Biochemist: How does this minibinder sit on its target, a SnoaL-like domain-containing protein?

The target is: MTMTGLDAWYGYMKSHDLGALRELLHPDAVFESPVVHTPQRGRDITFKYLASAEKVLGGPGFKYVGEWRNATGAVLEFENEIDGIKLNGVDIITFDDSGLITHFKVMVRPLKAINLLHRLMGEQLAAMSKPS

The starting design is: NPEEEEKERNLALIISYQFQFEEKAAENPGITDGDERRFDELFQEAAAHPDSEEAIRALLDFLKSL

A model of the two together, with the target as the first chain:
Amino acid sequence: MTMTGLDAWYGYMKSHDLGALRELLHPDAVFESPVVHTPQRGRDITFKYLASAEKVLGGPGFKYVGEWRNATGAVLEFENEIDGIKLNGVDIITFDDSGLITHFKVMVRPLKAINLLHRLMGEQLAAMSKPS
Amino acid sequence: NPEEEEKERNLALIISYQFQFEEKAAENPGITDGDERRFDELFQEAAAHPDSEEAIRALLDFLKSL
């Protein structure tokens, strides 16, 4: 369960394939942002958040630097640097018995990084809301 | 599929309004717990029905009123 789901998550992180990302998510997946208080419920909204995060965080500076796991999930510590601002955070991921993501929570430090992510994610989501 | 593409765009728009609300709430001490609950109600309705122009409009109108 954790091994299968986590392997699939790392596969997505390597491939950047948004189709693979959608297939990883349980229909009732919940996303918790480091900047928005209210949990976001449903696969479609979770996918939109993660796809937007891929655009904002997915550059060559991103790396996982730590991993803790148990039977139902994992905590993955990451580092990045964007616009000269260093950020450090964790992805806290829960999987169901089939390896689908049921919960994805992100926490970030420091304050500058939180403010940067708020701005960049908002801009990315606004851009994605427009016809191509 | 144009209908699915529009729903995807609308969902991104709805989430962007959530980001704007968080910014307003951080900057404006006049925004109350009641305002947050009302925003959350309208947000959840719009997110559940991203094809509803009415739900999206109601969310935007409330956001602008703050």

Structural biologist: All the structures and binding outcomes here are computed, not measured. The binder's first helix lays L11, A12, I15 and F19 across a largely nonpolar target surface that includes I45, Y49, M121 and L125. Near one end, binder E8 forms salt bridges with target R22 and K48. Near the other, binder E22 hydrogen-bonds to the backbone of target H37, in a loop that D40 and F43 of the binder's second helix also reach.

Biochemist: What would you expect from the mutant E8P/E22R?

Structural biologist: Expect much weaker binding. No reliable pose emerges, so the new contacts are unknown. Proline removes the charge that pairs with target R22 and K48 and may distort the helix, while arginine reverses the charge beside target H37. Either could be responsible.

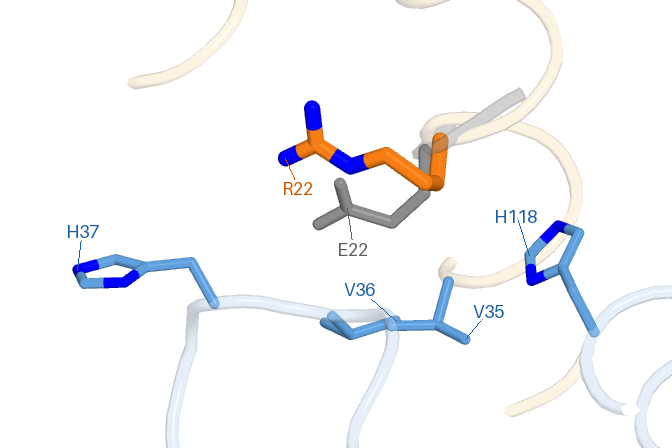
E22R near target V35, V36, H37 and H118, with the old side chain gray, the new one orange and target residues blue. In every panel, a dashed line is a polar contact in that particular model; a bond that most other predictions lack is treated as absent in the text.

Biochemist: Can you tell me whether R9W damages the interface?

Structural biologist: Yes, predicted binding suffers. Binder R9 lies against target S129, K130 and P131. A rigid indole may suit that polar edge less than a flexible arginine, but the mutant's placement is too uncertain to say.

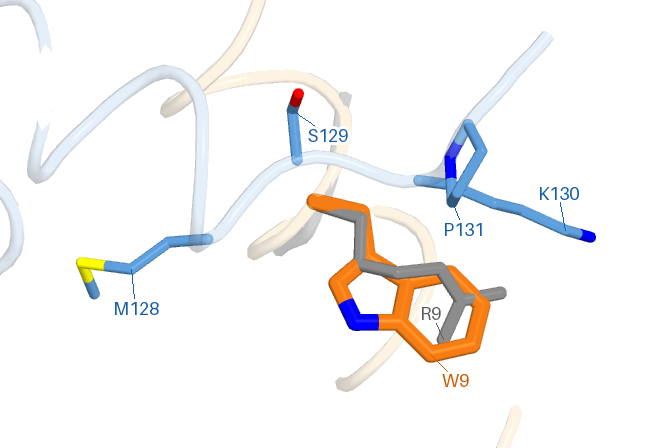
R9W beside target M128, S129, K130 and P131.

Biochemist: What does A12G do to the strength of the complex?

Structural biologist: It is predicted to weaken it. Binder A12 nestles among target K48, L125, M128 and S129, a patch glycine only grazes, and binder E8 loses its bridge to K48. Removing the methyl probably costs both packing and helix stability.

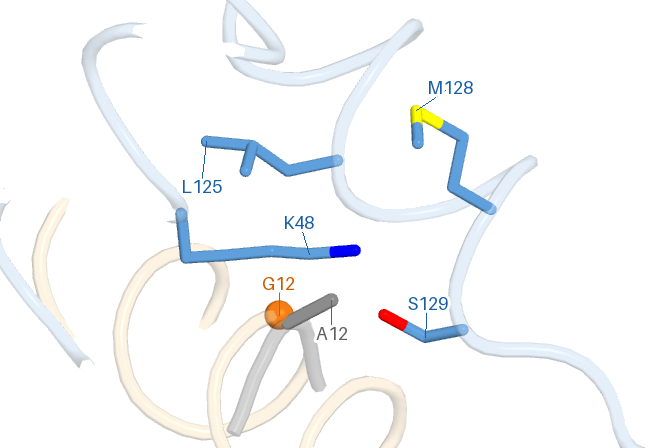
A12G among target K48, L125, M128 and S129.

Biochemist: What would you expect if F19Y were applied?

Structural biologist: Expect weaker binding. Tyrosine keeps most of phenylalanine's contacts, including target V35, Y49, H118 and M121, but loses G122. Its hydroxyl gains no hydrogen bond and may be awkward to accommodate.

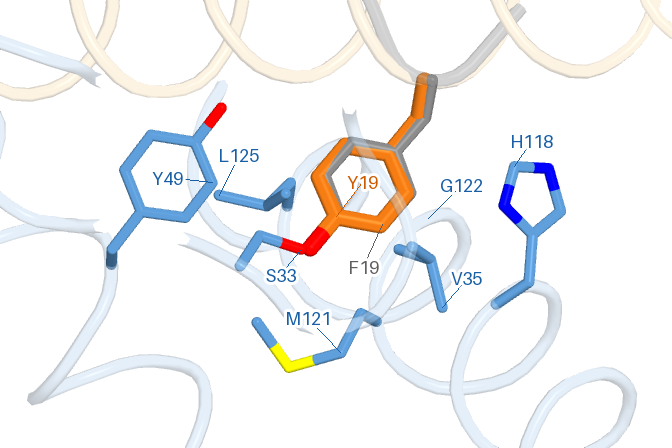
F19Y among target V35, Y49, H118, M121 and G122.

Biochemist: Does E8L/L13P damage the interface?

Structural biologist: Yes, predicted binding suffers greatly, with no dependable pose. Leucine cannot form salt bridges with target R22 and K48, and proline, replacing a leucine that touches target S129, probably disrupts the first helix. Their effects cannot be separated.

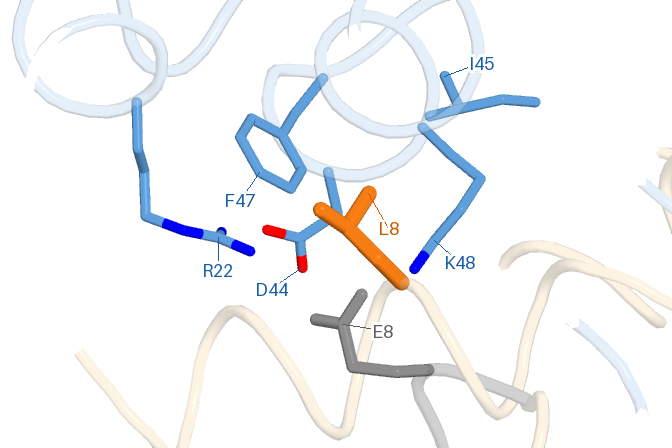
E8L laid onto the earlier design's pose, near target R22, D44 and K48.

Biochemist: What does E23D do to the complex?

Structural biologist: Nothing notable to its predicted strength. Binder E23 hardly reaches target H118, whereas aspartate hydrogen-bonds to it. However, binder F19 loses its backbone bond to H118 and its contact with target V35, so the changes may cancel.

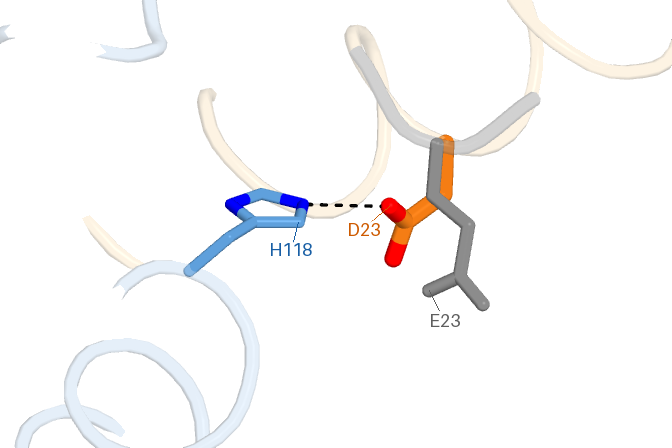
E23D beside target H118.

Biochemist: What would you expect from E8D/F43V?

Structural biologist: Expect roughly unchanged binding. Aspartate keeps the bridge to target K48 but loses R22, and valine gives up phenylalanine's packing against target Q40 and I45. Those contacts seem dispensable here, though gains such as binder E23 bonding to target H118 may compensate.

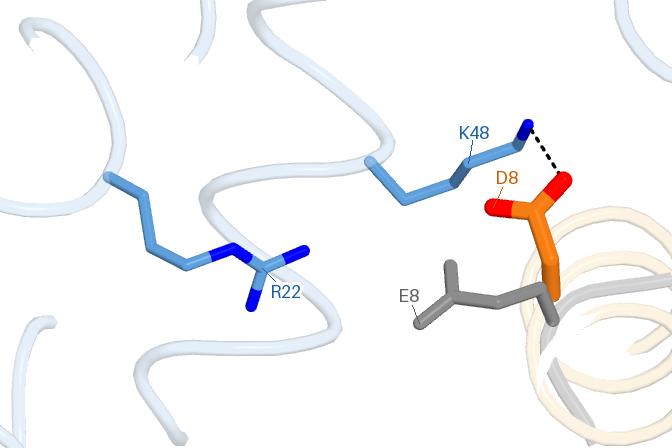
E8D beside target R22 and K48.

Biochemist: Does A12D harm the interface?

Structural biologist: Yes, predicted binding suffers. Alanine's methyl fits among target K48, L125, M128 and S129, and a larger, charged side chain is probably hard to bury there, even beside a lysine. The mutant has no trustworthy pose, so aspartate's own contacts are unknown.

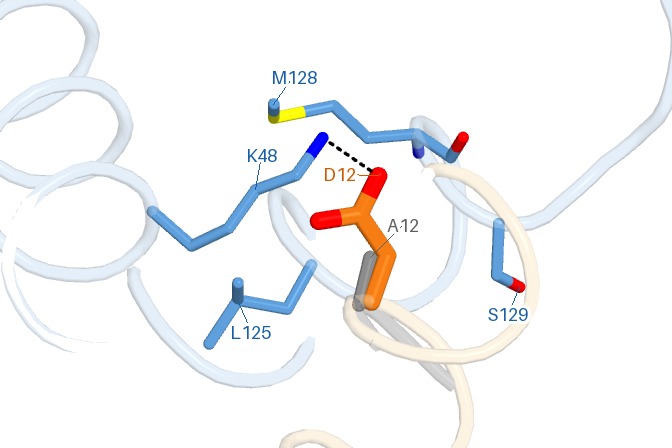
A12D among target K48, L125, M128 and S129.

Biochemist: What does F43M do to binding strength?

Structural biologist: Nothing notable is predicted. Methionine only brushes target Q40 and I45, again suggesting that the ring's packing there contributes little.

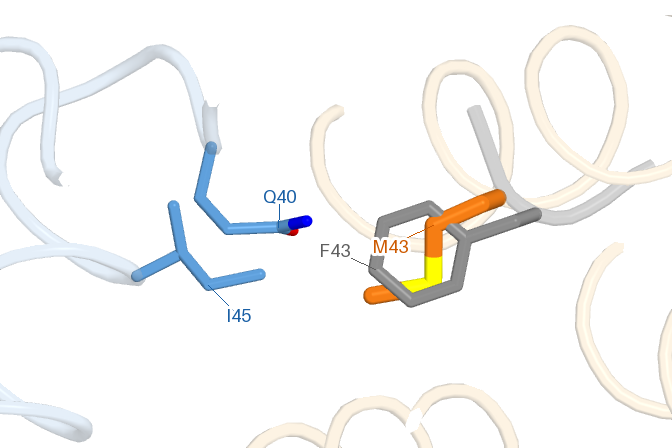
F43M beside target Q40 and I45.

Biochemist: What would you expect from A47T?

Structural biologist: Expect roughly unchanged binding. On the second helix, threonine rests against target I45, which alanine scarcely reaches, without evident benefit. The starting design is still the running best, with no mutations carried forward.

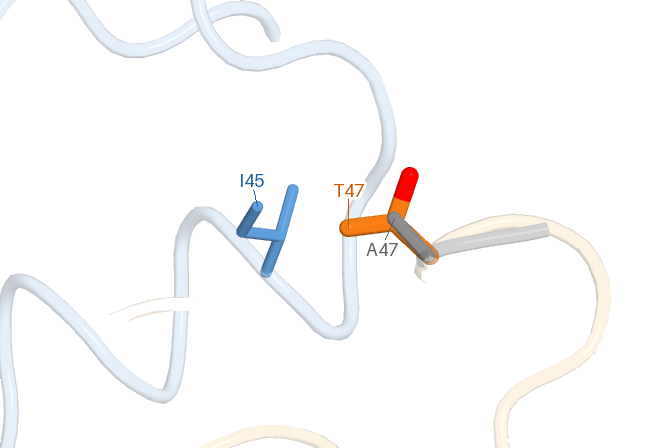
A47T beside target I45.

Biochemist: Can you tell me whether I15L damages the interface?

Structural biologist: No, it is predicted to benefit binding. Leucine keeps isoleucine's contacts with target I45, K48, Y49 and L125 and adds Q40, while binder Q18 gains a hydrogen bond to the backbone of target T38. Branching farther from the backbone probably suits both this surface and the helix. This mutant becomes the running best.

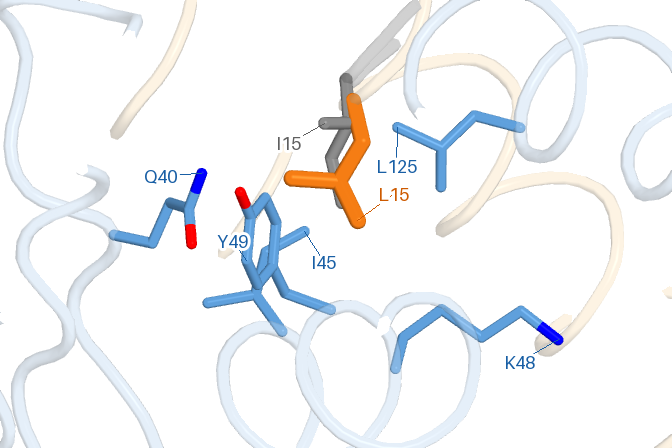
I15L among target Q40, I45, K48, Y49 and L125.

Biochemist: On that background, what does L11N do to the complex?

Structural biologist: It is predicted to weaken it. Binder L11 covers target D44, I45 and K48, and asparagine loses D44. A polar amide is probably also a poorer partner for I45 and the hydrocarbon stem of K48.

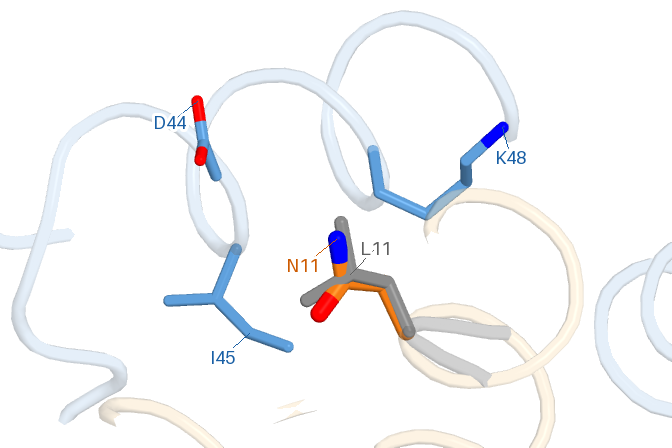
L11N beside target D44, I45 and K48.

Biochemist: What would you expect from F21Q/D40A?

Structural biologist: Expect much weaker binding. Binder position 21 has no steady target contact before or after, while alanine at 40 largely withdraws from target T38. Binder Q18 and F43 lose their hold on T38 too. A loosened grip on that loop is plausible, but F21Q might also unsettle the binder's fold.

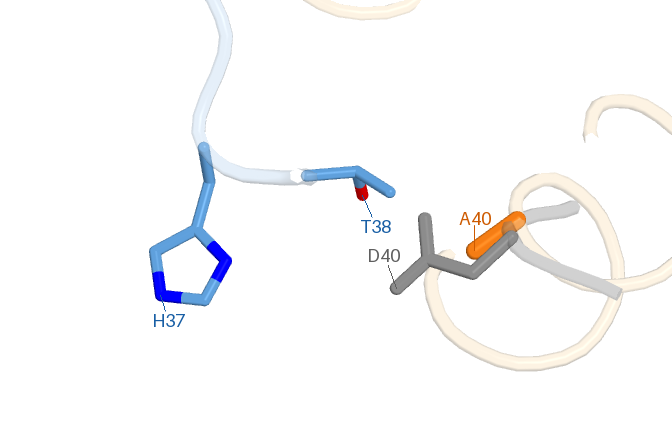
D40A beside target H37 and T38.

Biochemist: Does E22L/E23K damage the interface?

Structural biologist: Yes, predicted binding suffers greatly. Leucine still meets target V35, V36 and H118 but cannot make glutamate's hydrogen bonds to the backbone and side chain of target H37. Lysine at 23, like the glutamate before it, only skims H118. The lost bonds may matter, as may the shift toward positive charge.

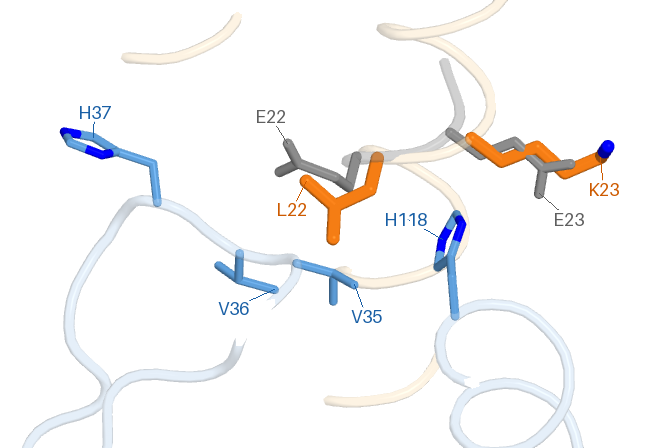
E22L/E23K near target V35, V36, H37 and H118.

Biochemist: What does F19H/H49N do to the strength of the complex?

Structural biologist: It is predicted to strengthen it. Histidine keeps most of phenylalanine's packing, losing target L125, and hydrogen-bonds to target Y49 and H118. Binder position 49, in a loop, makes no lasting contact with the target either way. A compact polar ring at 19 is the likelier explanation, though neither mutation is isolated. Both join I15L in the running best.

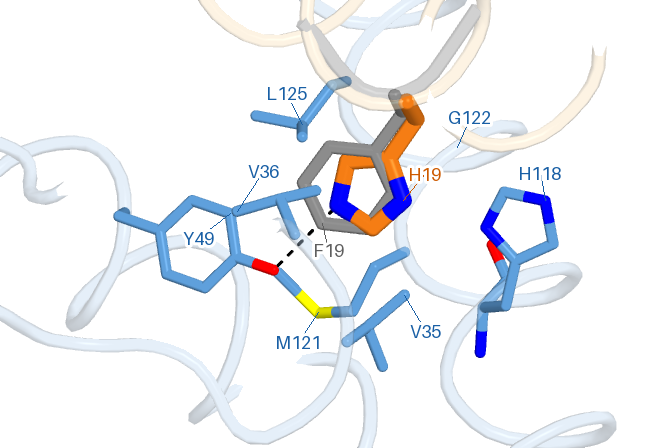
F19H among target V35, V36, Y49, H118, M121 and L125.

Biochemist: What would you expect from Q18N/E22D?

Structural biologist: Expect weaker binding. Both side chains shorten by one carbon. Asparagine trades bonds to target Q40 and the T38 backbone for one to the T38 side chain, and aspartate keeps the backbone bond to target H37 but loses the side-chain one. Binder H19 and E23 each lose a bond to target H118. Reduced reach at either position could be the cause.

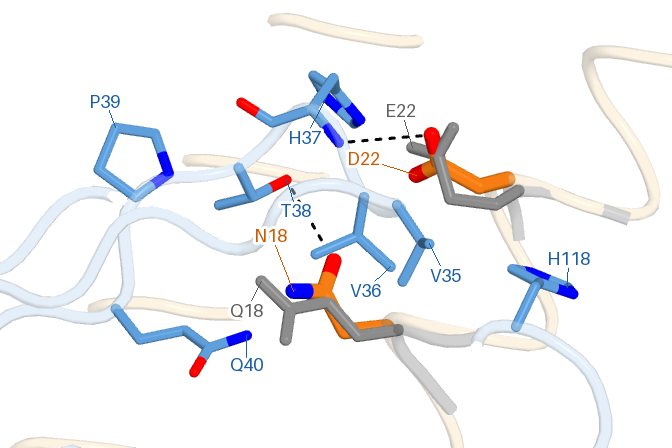
Q18N/E22D near target V36, H37, T38 and Q40.

Biochemist: Does H19Y harm the interface?

Structural biologist: Yes, predicted binding falls sharply. Tyrosine packs extensively and hydrogen-bonds to target S33 and Y49, but histidine's side-chain bond to target H118 goes, as does binder E23's. Tyrosine also fares worse than phenylalanine here, so it may simply be too long.

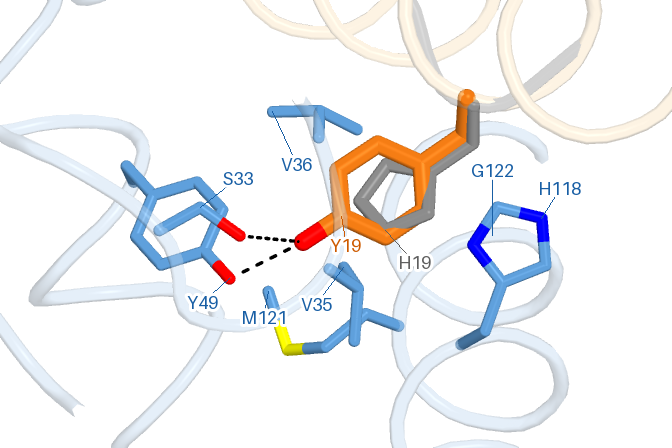
H19Y among target S33, Y49, H118 and M121.

Biochemist: What does Q18T do to the complex?

Structural biologist: It is predicted to strengthen it. Threonine stays against target V36 but gives up glutamine's bonds to target T38 and Q40. Elsewhere, binder I14 gains contact with target I45, and binder D40 with target H37. The smaller residue may let the helices settle differently, though the contacts don't clearly explain the gain. Q18T joins the running best.

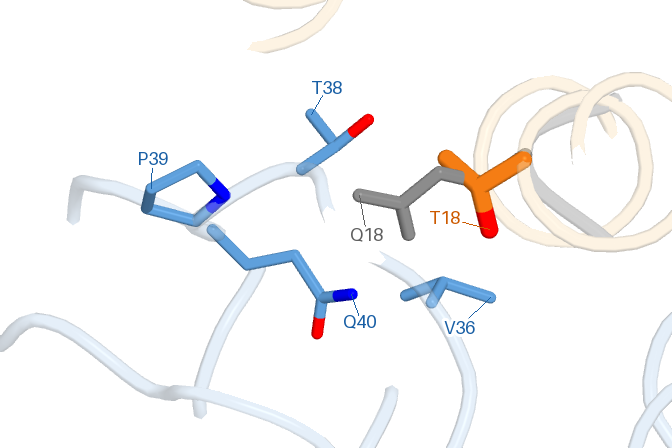
Q18T near target V36, T38, P39 and Q40.

Biochemist: What would you expect from F39Q?

Structural biologist: Expect weaker binding. Both side chains only graze target H37 and T38, so direct contacts don't explain this. Binder I14 loses target I45 and binder D40 loses its packing against H37, so phenylalanine may help hold the helices in position.

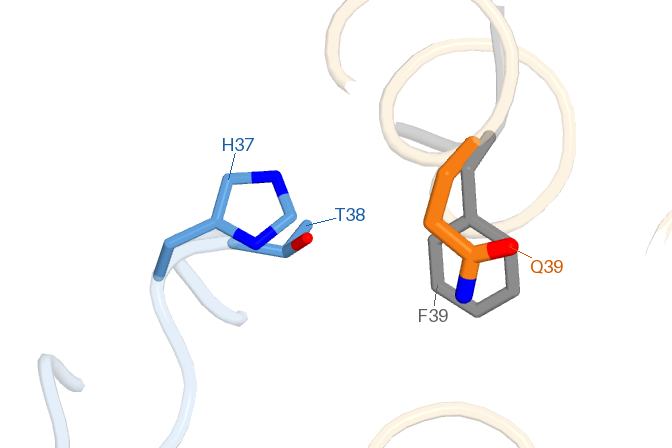
F39Q near target H37 and T38.

Biochemist: Which design is best overall?

Structural biologist: The one carrying I15L/Q18T/F19H/H49N. It is predicted to bind far better than the start, with a confidently modelled interface.

Its sequence is: NPEEEEKERNLALILSYTHQFEEKAAENPGITDGDERRFDELFQEAAANPDSEEAIRALLDFLKSL

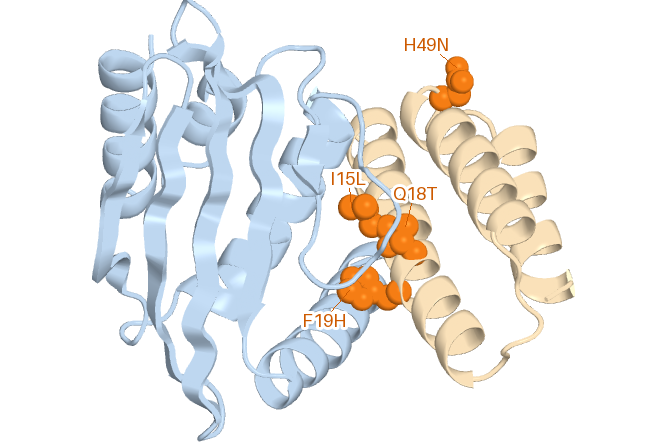
The final complex, with the target pale blue, the binder pale orange and the side chains of I15L/Q18T/F19H/H49N as orange spheres.

Biochemist: So what does this target want from a binder?

Structural biologist: The predictions favor a helix with a nonpolar middle: leucines at binder positions 11 and 15 over target I45 and K48, and alanine at 12 against target M128 and S129. At binder 19 they favor a compact ring, apparently histidine, that both packs and hydrogen-bonds near target Y49 and H118, with threonine at 18 against target V36.

Around that core, the favored design keeps acids: binder E8 facing target R22 and K48, binder E22 reaching target H37, and binder D40 on target T38. The evidence for those comes from double mutants. Binder positions 43 and 47 appear more tolerant.

The predictions disfavor tyrosine at binder 19, glycine or aspartate at 12, asparagine at 11, tryptophan at 9 and glutamine at 39. They also go against combinations that put proline in the first helix or replace E22.